# A minibinder against adenosylcobinamide kinase

The binder covers a mixed surface on adenosylcobinamide kinase from Actinomycetota: a glycine-rich loop, a helix lined with charged side chains, and a largely hydrophobic patch bordered by another loop. The binder has 75 residues and meets this surface mainly through its first and third helices.

Target sequence: MLTLIGGGARSGKSSYALSLGNSAIDAGKRALFVATAEAVDDEMEQRIAKHKDERRSEYDLIEEPRELAKVLTQASDYDIVIVDCLTLWLSNLMLENIEPDFENVIEAGRYINTTVVFVTNETGEGIVPMHPISRKFRDLSGQMNVAFAKVCDQVVIMKFGIPLVLKGIIDVK

Starting binder sequence: QIDLDSPEDQEEAEAGALKYAVYFYYDLIDVDPDILKRLGLENLSPDEIFNALFDKGYERYKKYIIKKREEEARQ

The predicted pose of the binder on its target:
Amino acid sequence: MLTLIGGGARSGKSSYALSLGNSAIDAGKRALFVATAEAVDDEMEQRIAKHKDERRSEYDLIEEPRELAKVLTQASDYDIVIVDCLTLWLSNLMLENIEPDFENVIEAGRYINTTVVFVTNETGEGIVPMHPISRKFRDLSGQMNVAFAKVCDQVVIMKFGIPLVLKGIIDVK
Amino acid sequence: QIDLDSPEDQEEAEAGALKYAVYFYYDLIDVDPDILKRLGLENLSPDEIFNALFDKGYERYKKYIIKKREEEARQ
Repeated sequence: MLTLIGGGARSGKSSYALSLGNSAIDAGKRALFVATAEAVDDEMEQRIAKHKDERRSEYDLIEEPRELAKVLTQASDYDIVIVDCLTLWLSNLMLENIEPDFENVIEAGRYINTTVVFVTNETGEGIVPMHPISRKFRDLSGQMNVAFAKVCDQVVIMKFGIPLVLKGIIDVK
Repeated sequence: QIDLDSPEDQEEAEAGALKYAVYFYYDLIDVDPDILKRLGLENLSPDEIFNALFDKGYERYKKYIIKKREEEARQ
């Protein structure tokens, strides 16, 4: 089952995704957290390391900036996988000049027959970036979100910390 | 030394700047509510914030490239 959780800045999207994983852990299930953040300098590296301690120790952790499909195909022993986030994943690919393959990631998630939760951001709202590469990112991120929302079984958008279900039913116990 | 006048190095620095701005604007702002204030950006429009983060990331990524090249040269 594939779930997409989106939202703007300070929407509660990552906290909501973690609440699904925490509920699975509380039910005695296995949870994997896939972190896509990758530092470009020392300041970013320190901030990423600081956030690592905010998750419960029952999560297994994989730090994977680029090869999401590979990680997902190897995650069949988990009951829930949280990918945080597609937005950073896309920026990692753009730094390496790698063309994103959204369908490959989606197919990998469906193949393992595990609950996979993708976290993403609403991009483009109120932002007209000055730099050409930033406009390319905005457009690609929008295309990514449409592609995942179209094929995910559940789509949730976070508004004011409240989940609004746009598609399907969230049923994690 | 790093030659950032080459088109390839400039393109890499712009992509690094993008990655920095995306992290700060879309991820970090959710977990560090005072980050915009500490950067002096809290009174700017979203466009201005993103562009300022991009420009900051560009300068920091150049330093990262220079540091990396210097470490490679010291083997």

All structures here are predictions, and each outcome is computed from the modelled interface rather than measured. Every step modifies the working design, meaning the best one so far.

## Helix 3 and its neighbours on helix 1

Step 1 combines P46L, F50Y and N51T in binder helix 3, and the predicted chance of binding stays about the same. Binder Phe50 rests against target Ile127 and Pro129, whereas Tyr50 hydrogen-bonds to target Ser134. Thr51 loses the asparagine's bond to the target's Met130 backbone, and position 46 remains peripheral. Gains and losses may cancel, and the starting design is retained.

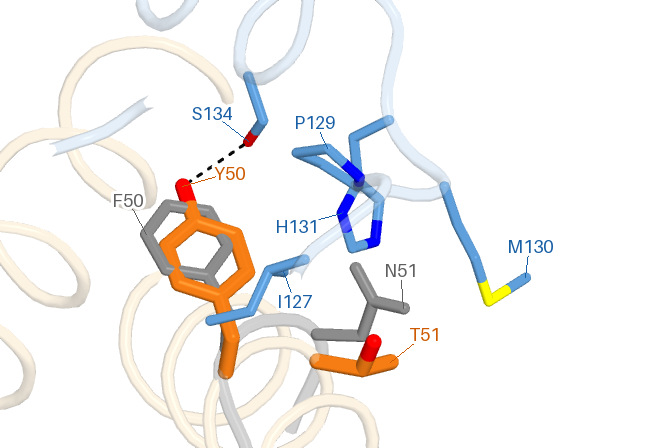
F50Y and N51T near target Ile127, Pro129, Met130 and Ser134, with old side chains in gray, new ones in orange and target residues in blue. Only one of the repeated predictions is pictured each time, with dashes for its possible hydrogen bonds; some don't hold up in repeat predictions, and the text doesn't count them.

Step 2 tries L28F near the end of helix 1. By the model, binding is about as likely as before. Leucine and phenylalanine both lie against target Arg47, so the larger hydrophobic group finds no new partner. It is not kept.

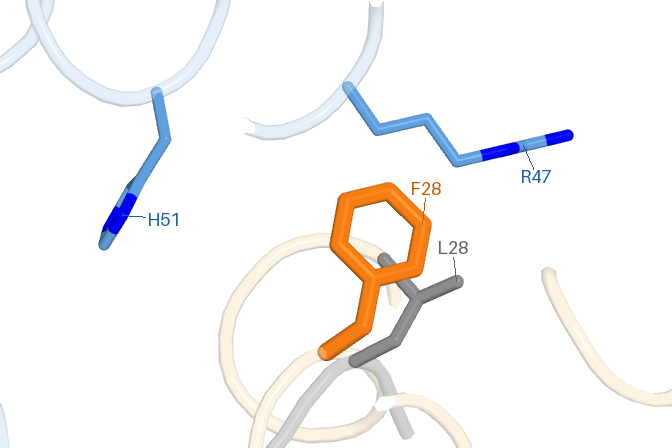
L28F beside target Arg47 and His51.

Step 3 makes E14D and K19R in helix 1 and N51Y in helix 3, giving a design the model finds less likely to bind. Binder Arg19 keeps the lysine's salt bridge to target Glu38, but not its hydrogen bonds to that residue's backbone and to target Asn92. Binder Tyr51 bonds to the target backbone at Val128 instead of Met130, while binder Asp47 loses its hold on Val128. Position 14 hardly reaches the target. No single cause can be assigned, and all three are dropped.

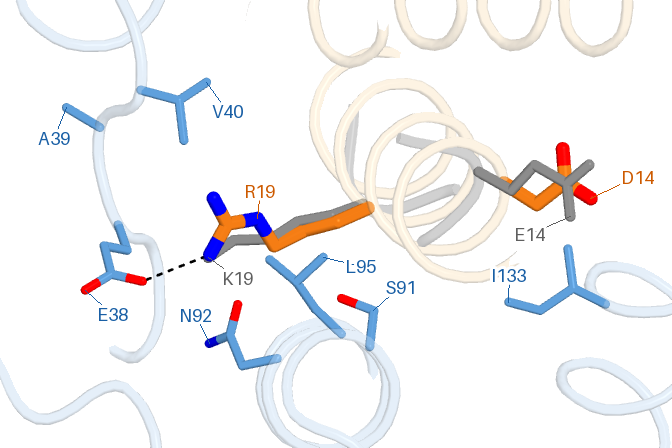
K19R and E14D with target Glu38, Ser91, Asn92, Leu95 and Ile133.

## The glycine-rich loop and the charged helix

Step 4, D30L at the tip of helix 1, leaves the modelled likelihood of binding essentially unchanged. Binder Asp30 forms a salt bridge with target Lys13 and a hydrogen bond to the backbone of target Arg10. Leucine instead nestles against target Ala9 and Arg10, which may compensate for the lost polar contacts. The working design keeps Asp30.

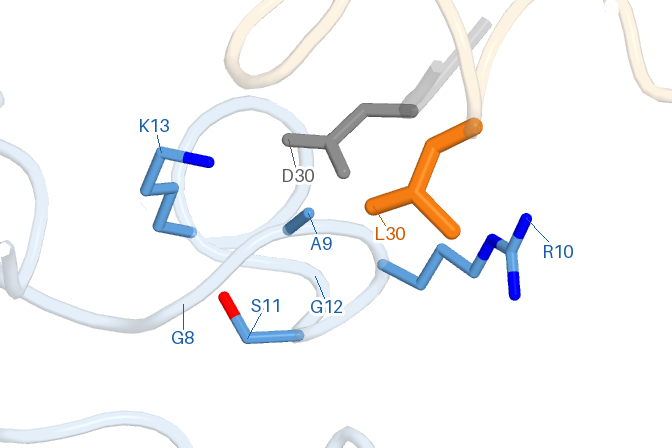
D30L at the target segment from Gly8 to Lys13.

Step 5 introduces L28E in helix 1, and the model rates the result more likely to bind. Leucine only leans on target Arg47. Glutamate preserves that contact, adds a salt bridge to the arginine and hydrogen-bonds to target His51. Since phenylalanine brought no benefit here, complementary charge and hydrogen bonding probably matter more than bulk. Although binder Arg60 loses its salt bridge to target Glu43, L28E joins the working design.

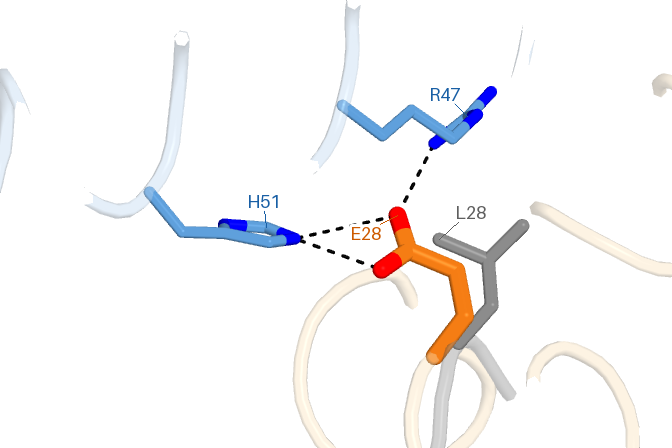
L28E with target Arg47 and His51.

Step 6 brings together D30S in helix 1, D32Y in the following loop and F54R in helix 3. Binding becomes less likely, by the model. Neither Ser30 nor Tyr32 stays in contact with the target, so the aspartates' salt bridges to target Lys13 and Arg47 disappear. Binder Arg54 hydrogen-bonds to target His131 but gives up the phenylalanine's contact with target Ile133. Replacing Asp30 was tolerated in step 4, which suggests its loss is not the whole explanation. The set is discarded.

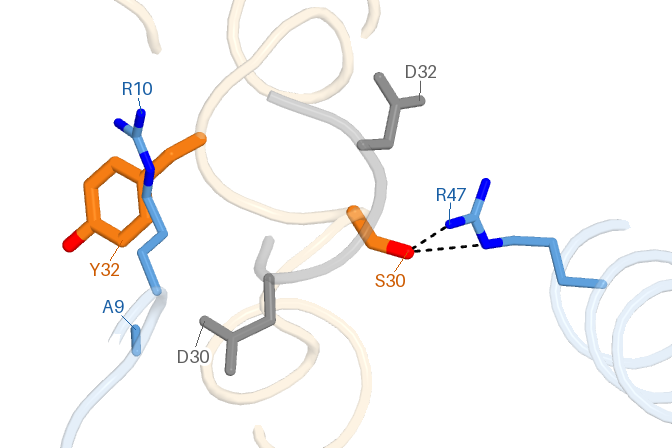
D30S and D32Y near target Ala9, Arg10 and Arg47, with the old binder laid onto the new pose.

Step 7 reverses a charge in helix 2 with R38E, and the model sees no real difference in the chance of binding. Binder Arg38 sits near the like-charged target Arg47, and glutamate turns that pairing into a salt bridge. The contacts do not explain why this brings no gain, though binder Glu28 and Asp32 may already satisfy the arginine. Arg38 stays.

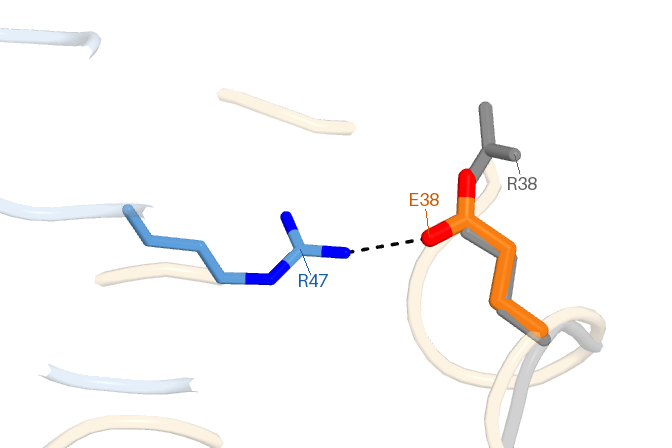
R38E facing target Arg47.

## Around target Asn121 and Ile133

Step 8 places Y26Q in helix 1, making the design less likely to bind in the prediction. Binder Tyr26 lies against target Asn121 and Thr123, with its backbone bonded to target Lys13. Gln26 keeps that bond and adds a backbone bond to Asn121, but no longer covers Thr123. A broad ring probably fills this site better than a flexible amide, and the substitution is rejected.

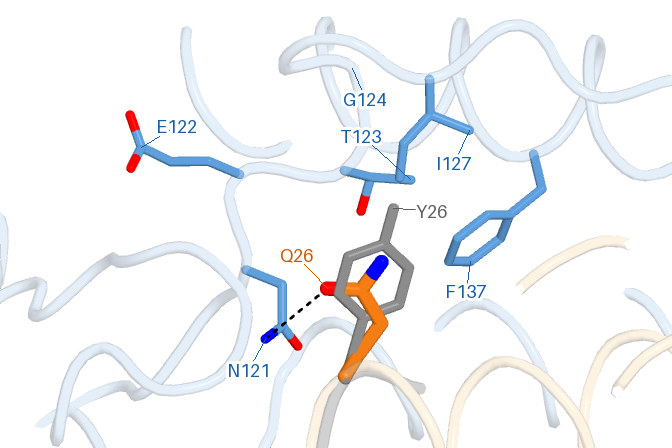
Y26Q among target Asn121, Thr123, Ile127 and Phe137.

Step 9 tests Y26F at the same position. The variant and the working design are about equally likely to bind, by the model. Phenylalanine reproduces the contacts with target Lys13, Asn121 and Thr123, suggesting that the ring matters and the hydroxyl is dispensable. The working design is unchanged.

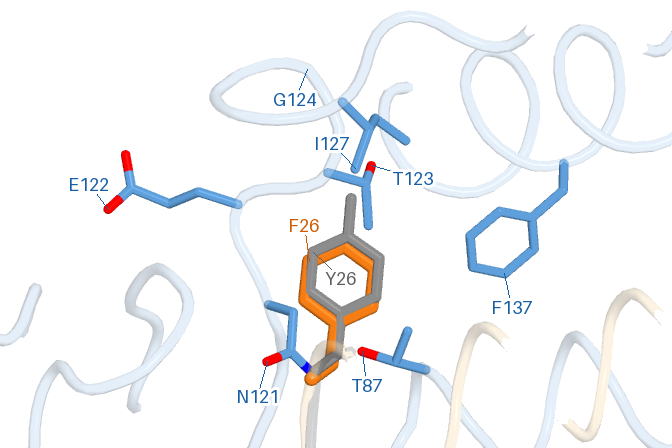
Y26F among target Thr87, Asn121, Thr123 and Phe137.

Step 10 adds a hydroxyl in helix 3 through F54Y, with little effect on the predicted chance of binding. Either ring sits against target His131 and Ile133, and the hydroxyl gains no hydrogen bond to the target. Binder Phe54 is retained.

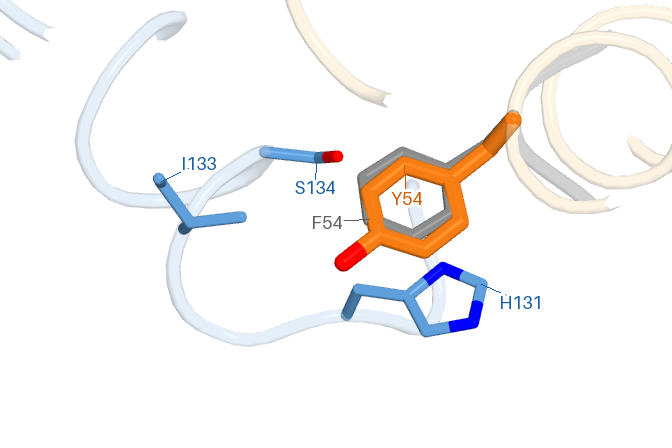
F54Y beside target His131, Ile133 and Ser134.

Step 11 shortens a helix 1 side chain with L18V, and the computed likelihood of binding holds steady. Binder Leu18 reaches target Met94, Ile133, Ser134 and Phe137, while valine reaches only Ile133 and Phe137. Meanwhile binder Glu14 settles against target Ile133 and binder Asp55 bonds to target His131, perhaps offsetting the loss. Leucine remains.

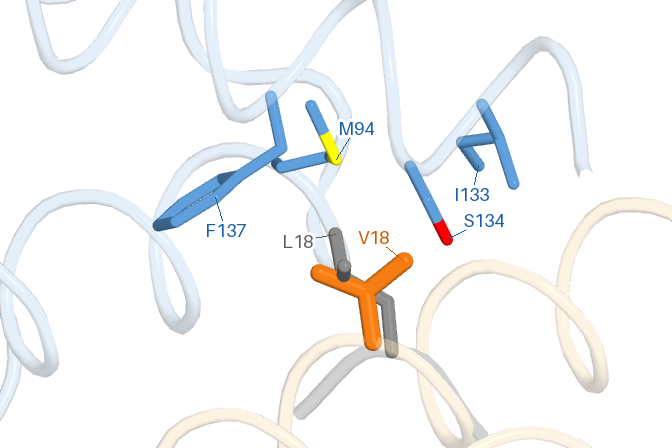
L18V with target Met94, Ile133, Ser134 and Phe137.

## Along the two long binder helices

Step 12 joins Y26H in helix 1 with R60Y and Y61L in helix 3. The model judges this design far less likely to bind. Binder Tyr60 still touches target Asp41 but cannot replace the arginine's salt bridge. Leu61 keeps target Val40 and loses target Leu95, and binder Lys19 and Tyr64 also shed contacts. His26 retains the tyrosine's partners, though with a smaller, more polar ring. A loosened helix 3 is a plausible cause, but the effects cannot be separated. None is carried forward.

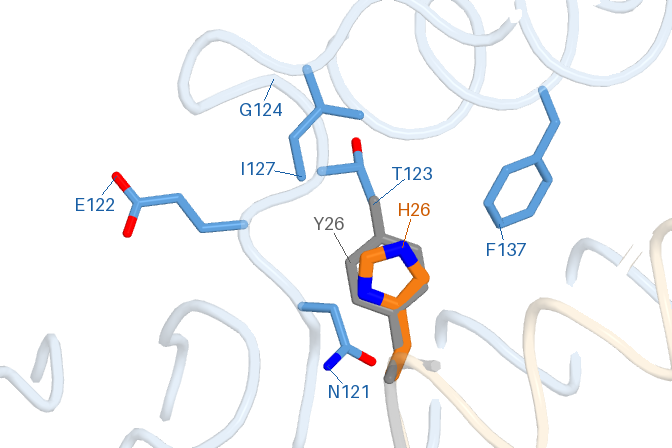
Y26H near target Asn121, Thr123, Ile127 and Phe137.

Step 13 applies E28G and I29L in helix 1 with K62A in helix 3, and the modelled chance of binding falls. Glycine removes binder Glu28's salt bridge to target Arg47 and its hydrogen bond to target His51, and it generally destabilizes helices. Binder Leu29 touches target Ala9 but no longer Arg10, while position 62 has no lasting contact either way. Step 5 makes E28G a reasonable suspect, although it is not isolated here. The working design stands.

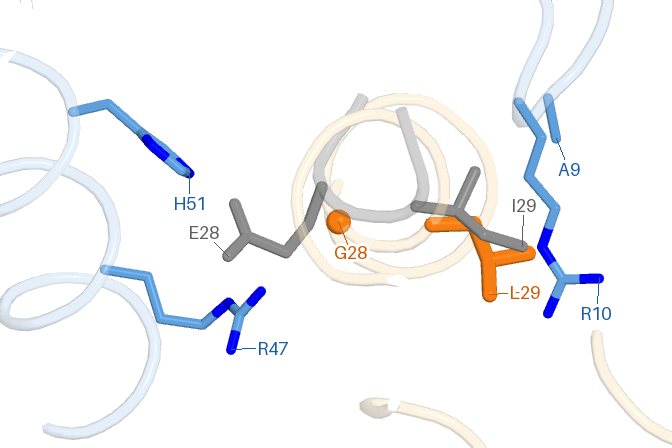
E28G and I29L with target Ala9, Arg10, Arg47 and His51.

Step 14 takes E14D alone, which proves neither more nor less likely to bind, by the model. Both acidic side chains only graze target Ile133 from helix 1. This suggests that the decline in step 3 involves K19R, N51Y or the combination. Binder Glu14 is kept.

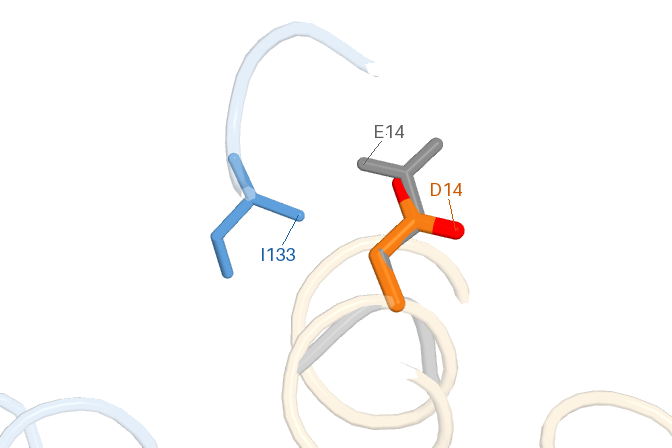
E14D next to target Ile133.

Step 15 combines K19V and Y26F in helix 1 with K67R in helix 3, and the design is predicted to be more likely to bind. Binder Val19 gives up the lysine's polar bonds to target Glu38 and Asn92 but stays against target Val40, Ser91 and Leu95. Nearby, binder Leu18 gains contact with target Ser91, and binder Val22 with target Leu88. Phe26 keeps the tyrosine's contacts, and Arg67 preserves a salt bridge to target Asp42.

A compact nonpolar residue at position 19 may let the helix settle without the cost of partly burying a charge. Y26F alone was neutral, but K19V and K67R are untested separately, so the credit belongs to the set. All three are adopted.

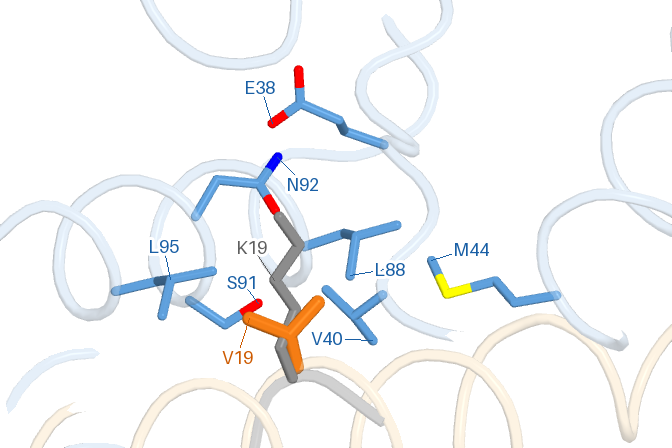
K19V among target Glu38, Val40, Leu88, Ser91, Asn92 and Leu95.

## The whole interface

The best design carries K19V, Y26F, L28E and K67R. By the model, it is far more likely to bind than the starting design, and its interface is predicted with confidence.

Final binder sequence: QIDLDSPEDQEEAEAGALVYAVYFYFDEIDVDPDILKRLGLENLSPDEIFNALFDKGYERYKKYIIRKREEEARQ

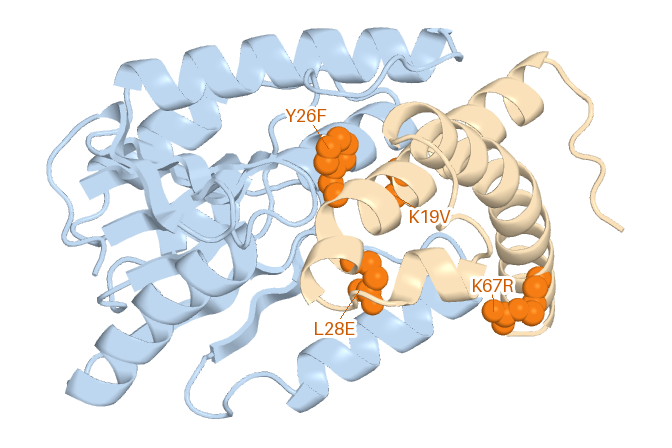
The final complex, with the target in pale blue, the binder in pale orange and side chains that differ from the start as orange spheres.

The predictions favor a hydrophobic face on binder helix 1, where Leu18, Val19, Val22 and Tyr23 cover target Val40, Met44, Leu88, Leu95 and Phe137. Position 18 also tolerates valine. Position 26 prefers phenylalanine or tyrosine against target Asn121 and Thr123.

Farther along, the preference turns acidic. Glutamate at binder position 28, paired with target Arg47 and His51, is the only gain traced to a single substitution. Binder Asp30 and Asp32 add salt bridges, although leucine also serves at 30. On helix 3, the favored design has aromatic rings at 54 and 61, and positive side chains at 60 and 67 facing target Asp41 and Asp42.

The predictions argue against glutamine at 26 and against combinations that strip away Glu28, both Asp30 and Asp32, or both Arg60 and Tyr61. Extra bulk at 28 and another salt bridge from 38 bring no computed benefit, so an added contact is not enough in itself to improve a design.